The target was a flavodoxin-like domain-containing protein: MKAAVVYYSRSGVTKKIAEKVQAKFNADMIFVEPEKAYKSFPGAIIRVIREKKGKKIPAPKEAPADFSAYDTVFIGFPVWAATIPDFLQEYIRQADLAGKRVIPFATAGNNGRDESLAALKALLPDSEITDYFYTSMVEKADADAWLEGIRE

The starting binder was a nanobody, numbered sequentially along its chain: DVQLVESGGGLVQPGGSLRLSCAYSGSIVPFTDMDWYRQAPGKERELVAGIRHDLRTFADSTNYADSVKGRFTISRDSAKNTVYLQMNSLKPEDTAVYYCNARFSFDTRRLSYWGQGTQVTVSS

Computed backbone of the complex, before any changes:
Amino acid sequence: MKAAVVYYSRSGVTKKIAEKVQAKFNADMIFVEPEKAYKSFPGAIIRVIREKKGKKIPAPKEAPADFSAYDTVFIGFPVWAATIPDFLQEYIRQADLAGKRVIPFATAGNNGRDESLAALKALLPDSEITDYFYTSMVEKADADAWLEGIRE
Amino acid sequence: DVQLVESGGGLVQPGGSLRLSCAYSGSIVPFTDMDWYRQAPGKERELVAGIRHDLRTFADSTNYADSVKGRFTISRDSAKNTVYLQMNSLKPEDTAVYYCNARFSFDTRRLSYWGQGTQVTVSS
Repeated sequence: MKAAVVYYSRSGVTKKIAEKVQAKFNADMIFVEPEKAYKSFPGAIIRVIREKKGKKIPAPKEAPADFSAYDTVFIGFPVWAATIPDFLQEYIRQADLAGKRVIPFATAGNNGRDESLAALKALLPDSEITDYFYTSMVEKADADAWLEGIRE
Repeated sequence: DVQLVESGGGLVQPGGSLRLSCAYSGSIVPFTDMDWYRQAPGKERELVAGIRHDLRTFADSTNYADSVKGRFTISRDSAKNTVYLQMNSLKPEDTAVYYCNARFSFDTRRLSYWGQGTQVTVSS
């Protein structure tokens, strides 16, 4: 497998899982940042609510990488307001992932599992989305078992 | 100081109807997940109906326990910060304390609040 990990992590929780993916598959790491960084609580929540109600789509800091060399793309994110962070959705929308295998992993409080997968399917109608990993208990999550179940 | 207050419970004959309300206040975040649960004496609390709200599209989606599909309807009124449970064709097995739950998550931060419950009794 030729793999990349596209991920965002505000507090480092999602990053821990992204690092396990890198170690397992020798994946290239692509950290996606918003153009304007989100602050700590509660400022981050207030800004996200304002962006959604104002229908403002926050931009990613950089244009998507060239994914032509990869057959597999892992996408890692925290769940924000029951879905994928809007700037990361914008990054994915601009990226050319048609024909790729996409393996999502999400870290959450306790919601947004199905909504996040639906958002990815809508963004990526021509990608094969498989092996979705969702956890609301990162310290107890068995990410190693998940990774062992993924076909190279 | 988030508060959830259920109301609308009471005694009703089989086949009757009730409308439960859950009003919430004191929150600076909009709840994206609101559920009705119920607990009958000697039983575990069970999910009855849920409503999910998309903050960007304002669309709602709903889900129901099999035992109440076609009889119960969950809805919300954003202007009143209220979620409703319309209960039609009530049966004695619907007798329980009904609880409202409201949730919002951001990263691993979990905000989850419960009301005190409202009694529904279906009896002839």

All structures and binding effects described here were predicted; none were measured.

With V29N in CDR1 and F106L in CDR3, the first mutant was predicted to engage the target far worse than the parent sequence, at this point the starting design. Binder V29 had rested on target I49, and binder F106 on target A44, I45, V48 and W80. The mutant could not be placed reliably, and either swap might have contributed to the loss.

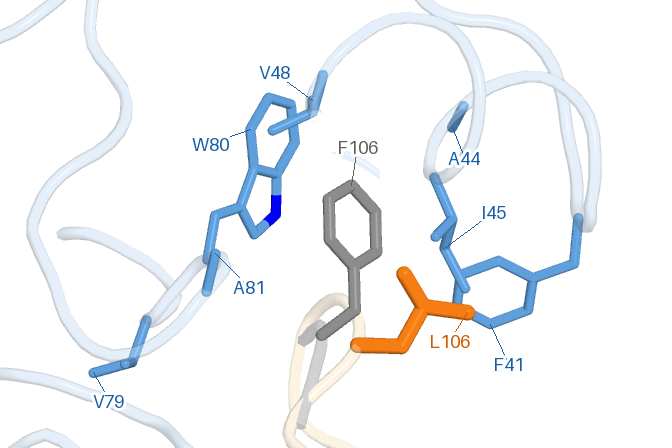
F106L overlaid on the parent pose, with the old side chain gray, the new one orange and target residues, including I45, V48 and W80, blue. These views use one predicted model apiece and draw its polar contacts as dashes; only those that persist from model to model count as bonds in the text.

Next to the parent sequence, the mutant with F106L alone was predicted to bind worse. It too lacked a dependable pose. Leucine is hydrophobic but smaller than phenylalanine, and probably could not span the target's helix and W80 as the ring had. The milder loss suggested that V29N had added harm in the pair.

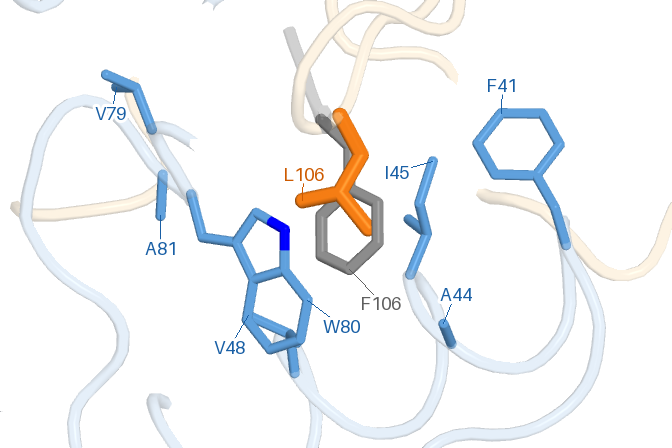
F106L beside target A44, I45, V48 and W80.

If I had to sum up the prediction for D33Y with D107L, it would be "far worse". Binder D33, in CDR1, had hydrogen-bonded to target N111, close to the like charge of E115. Binder D107, in CDR3, had made a salt bridge to target R10, a hydrogen bond to W80 and backbone bonds with V79 and G109. No trustworthy pose emerged. Losing polar partners may have outweighed any relief of repulsion, but I could not separate the swaps.

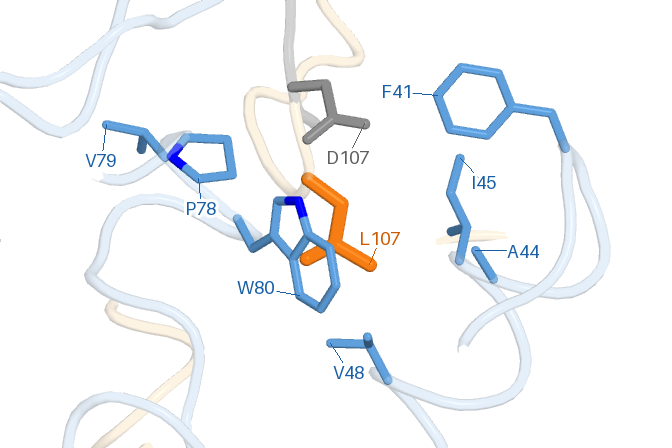
D107L overlaid on the parent pose near target F41, P78, V79 and W80.

In the modelled complex, the F106Y mutant bound less favorably than the parent sequence. Its placement was uncertain even though the ring was retained. The added hydroxyl was plausibly hard to accommodate among the nonpolar target side chains that had surrounded phenylalanine.

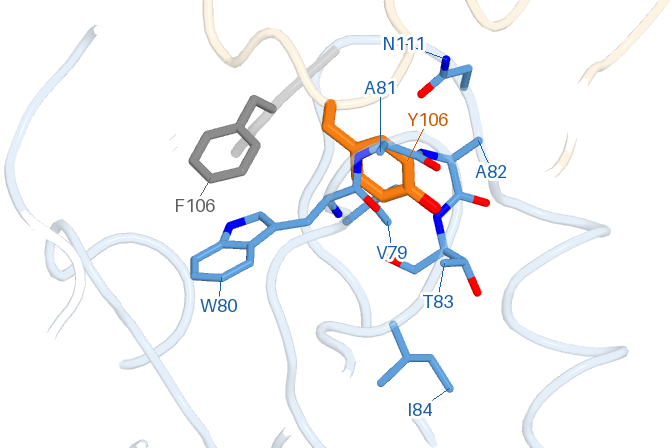
F106Y overlaid on the parent pose near target V79, W80 and A81.

Had F106G gone ahead, it would have given a far weaker predicted binder than the parent sequence. No convincing pose was found. Glycine removed the whole side chain that had lain between the target's helix and W80, and may also have loosened CDR3.

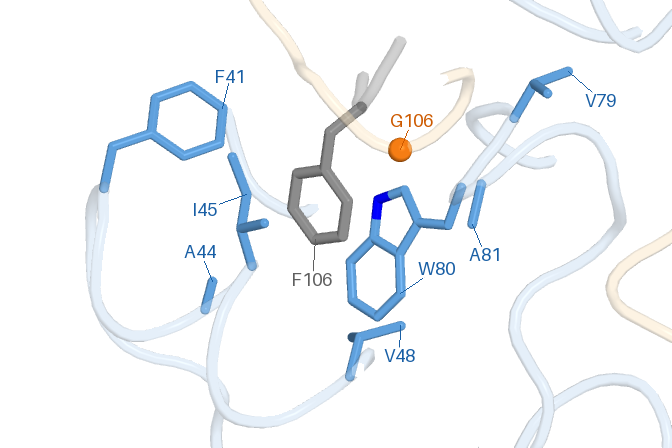
F106G overlaid on the parent pose near target A44, I45, V48 and W80.

With P30M and F106Y in place, predicted binding fell far below that of the parent sequence. Binder P30, in CDR1, had leaned on target I49, and the mutant offered no reliable contacts to compare. Since F106Y alone had cost less, replacing the rigid proline probably added to the damage.

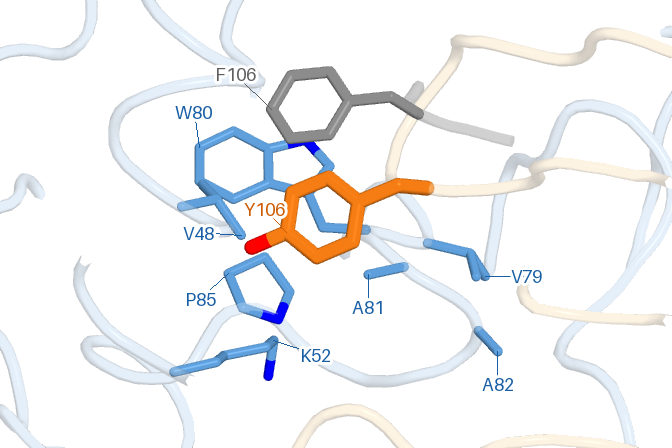
F106Y from the double mutant, overlaid on the parent pose near target V48, K52 and W80.

Compared with the parent sequence, the R109V mutant was predicted to bind better. In CDR3, the arginine had touched target F41, whereas valine reached both F41 and I45. A compact, uncharged side chain seemed to suit this hydrophobic patch. Elsewhere, binder R103 gained a hydrogen bond to the backbone of target N110, binder D107 traded its bond with target G109 for one with S11, and binder R110 lost its packing against target N110. R109V was carried forward.

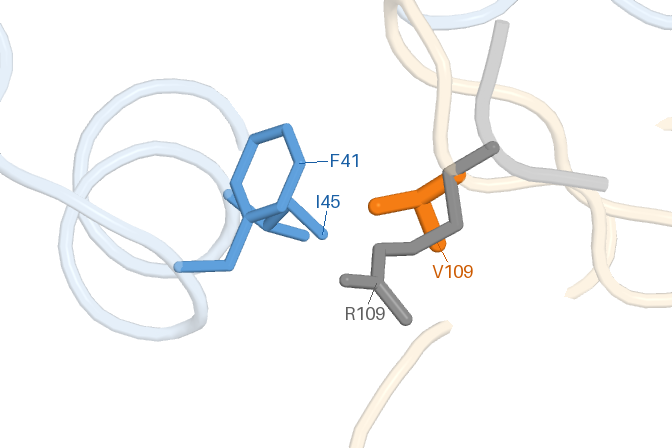
R109V beside target F41 and I45.

In a word, the prediction for adding M34Y and T108V to that parent sequence was "better". Binder T108, in CDR3, had only grazed target S11 and V13, while valine, with a methyl in place of the hydroxyl, settled against V13. Binder position 34, in CDR1, made no lasting target contact before or after.

The pose also shifted. Binder I28 met target P42, binder V29 moved from target I49 to I45, binder L55 picked up target I49, and binder D33 lost target N111. The valine offered the more direct explanation, but neither swap was tried alone. Both joined R109V in the parent sequence.

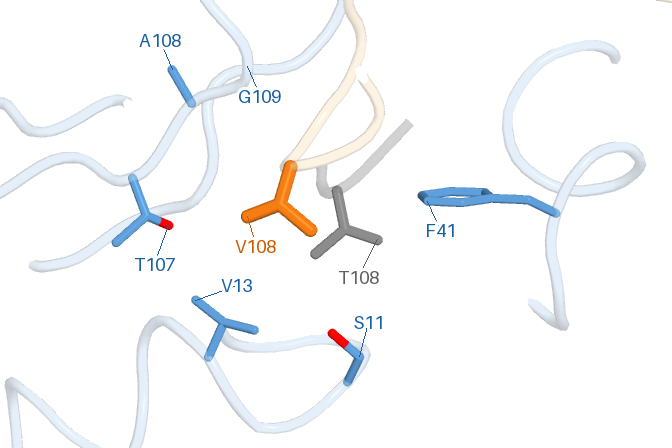
T108V beside target S11, V13 and F41.

Modelled with the target, the D107G mutant bound far less favorably than the updated parent sequence. The aspartate had been lying against target F41, P78 and W80, hydrogen-bonding to W80 and pairing its backbone with V79 and G109. Glycine gave no credible pose, perhaps because it removed the side-chain anchor and made the loop more flexible.

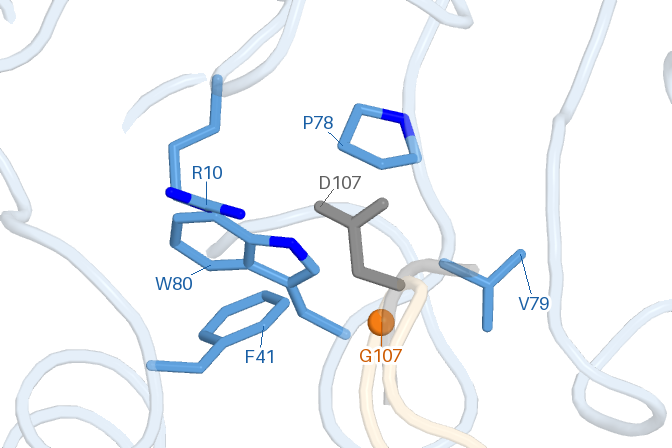
D107G overlaid on the parent pose near target R10, F41, P78 and W80.

Adopting F106D would have left the parent sequence much the better predicted binder. The phenylalanine had been nestled among target F41, I45, V48, W80 and A81. The mutant could not be positioned with confidence, consistent with the cost of burying a short, charged side chain there.

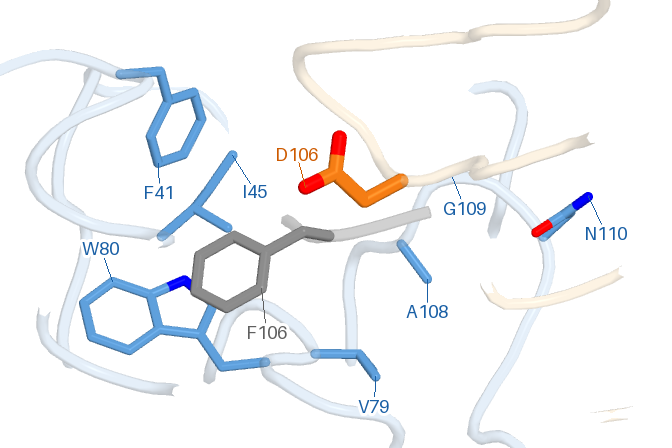
F106D overlaid on the parent pose near target F41, I45 and W80.

With D107R in place, the nanobody was expected to engage the target far worse than the parent sequence did. No firm pose remained. Arginine reversed the charge and was probably too long for the space that aspartate had occupied beside target P78 and W80.

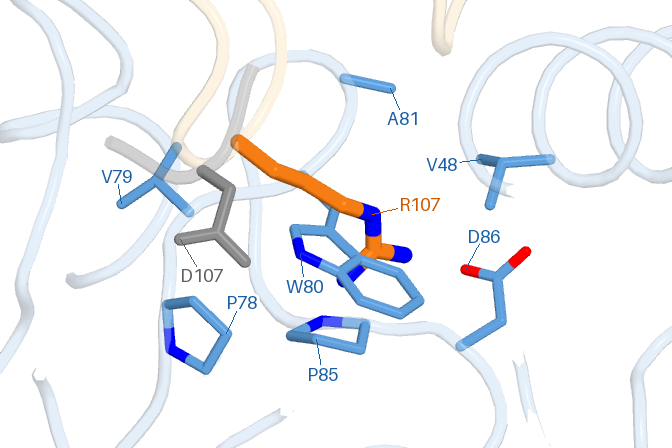
D107R overlaid on the parent pose near target P78, V79 and W80.

Set against the parent sequence, the R110Y mutant was computed to bind better. This CDR3 arginine had lain on target G109 and N110, with hydrogen bonds to G109 and S136. Tyrosine gave up those bonds, kept the packing and also reached target V138, while binder S105 gained packing against target G109, N110 and N111. A flat ring apparently covered these loops well enough to repay the lost bonds. R110Y entered the parent sequence.

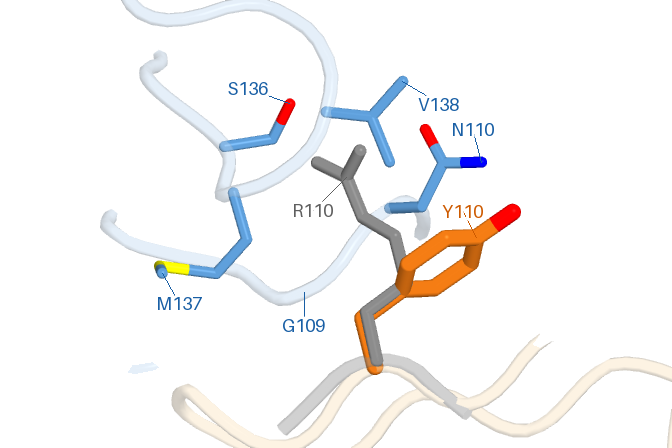
R110Y beside target G109, N110, S136 and V138.

My short verdict on F106N was "far worse" in predicted binding than the new parent sequence. The ring had contacted target F41, I45, V48 and W80, and asparagine yielded no reliable pose. Even without a charge, a small polar residue seemed a poor substitute.

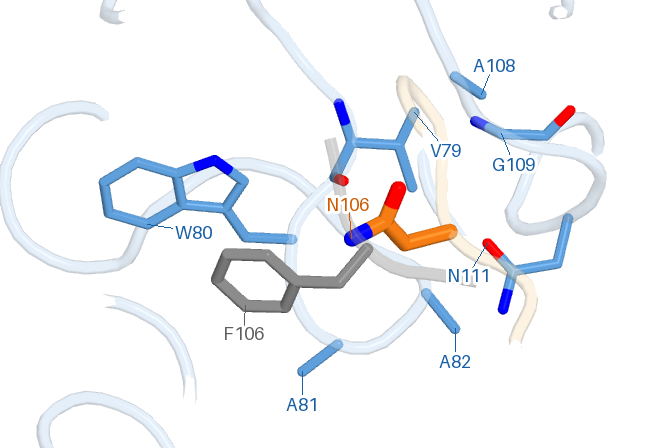
F106N overlaid on the parent pose near target V79, W80 and A81.

In the computed complex, the R56P mutant bound far less favorably than the parent sequence. Binder R56, in CDR2, had stretched along target T83 and E115, whereas proline merely brushed K52, A81 and T83. Binder L55 also lost target I49, and binder S105 its packing on target G109 and N110. Proline lacks arginine's reach and charge, and may have distorted the loop as well.

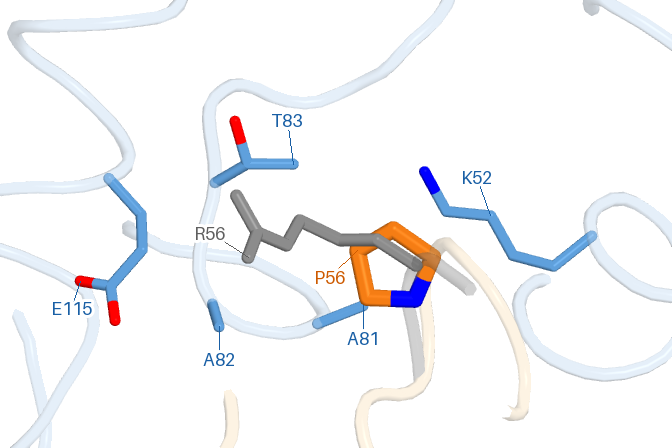
R56P beside target K52, A81, T83 and E115.

Had R56M been adopted, the parent sequence would again have been far ahead in predicted binding. Methionine kept target T83 but missed E115. Binder S105 gained a hydrogen bond to target N110 while losing packing there and on G109, and binder Y110 lost target V138. Since a long, flexible residue also fared badly, the positive charge near target E115 probably mattered.

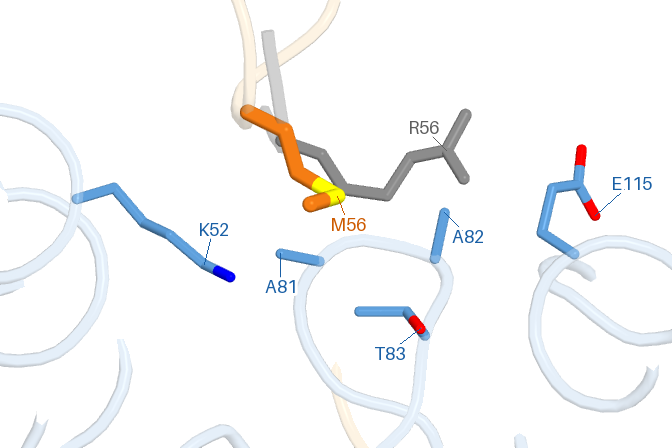
R56M beside target T83 and E115.

With F31L and D107G in place, the target was predicted to be engaged worse than by the parent sequence. Binder position 31, in CDR1, had no persistent target contact in either form. Glycine kept the backbone bonds with target V79 and G109 but lost the hydrogen bond to W80 and the packing on F41, P78 and W80, which likely explained the drop. The contacts did not show why this was milder than D107G alone, and both F31L and the inherited R110Y distinguished the two mutants.

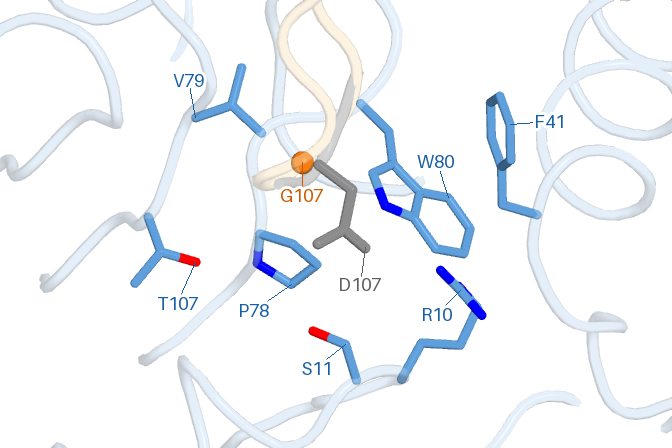
D107G beside target F41, P78, V79 and W80.

The best design carried M34Y, T108V, R109V and R110Y, and was predicted to bind far better than the start, with moderate confidence in its interface: DVQLVESGGGLVQPGGSLRLSCAYSGSIVPFTDYDWYRQAPGKERELVAGIRHDLRTFADSTNYADSVKGRFTISRDSAKNTVYLQMNSLKPEDTAVYYCNARFSFDVVYLSYWGQGTQVTVSS

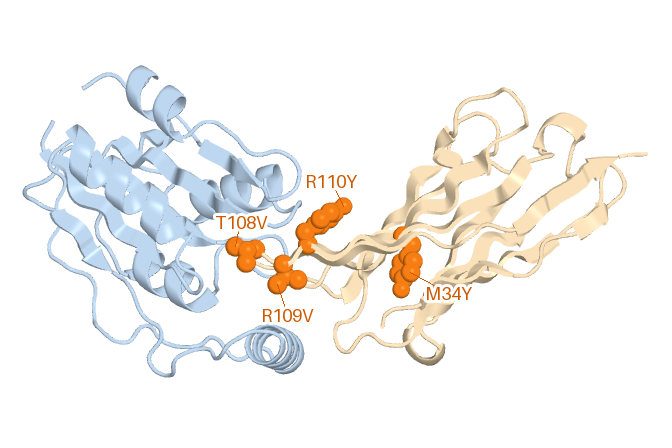
The final complex, with the target pale blue, the binder pale orange and the side chains changed from the start as orange spheres.

The predictions favored a binder centered on CDR3, with phenylalanine at 106 between the target's helix and W80, and aspartate at 107 bonding to target W80 while its backbone paired with V79 and G109. Beyond these, they favored compact hydrophobic residues at binder 108 and 109, facing target V13 and F41, although the valine at 108 was only tested alongside M34Y. An aromatic ring suited binder 110, over target G109, N110 and V138, and arginine suited binder 56, beside target T83 and E115.

Binder I28, V29, P30, L55, F58 and F104 supplied further packing along the target's helical surface, and binder S105 hydrogen-bonded to target N110 and N111, though none of these was varied alone. The swaps to avoid, by these predictions, were those that shrank binder 106 or made it more polar, replaced the aspartate at 107, or removed the long, positively charged side chain at 56.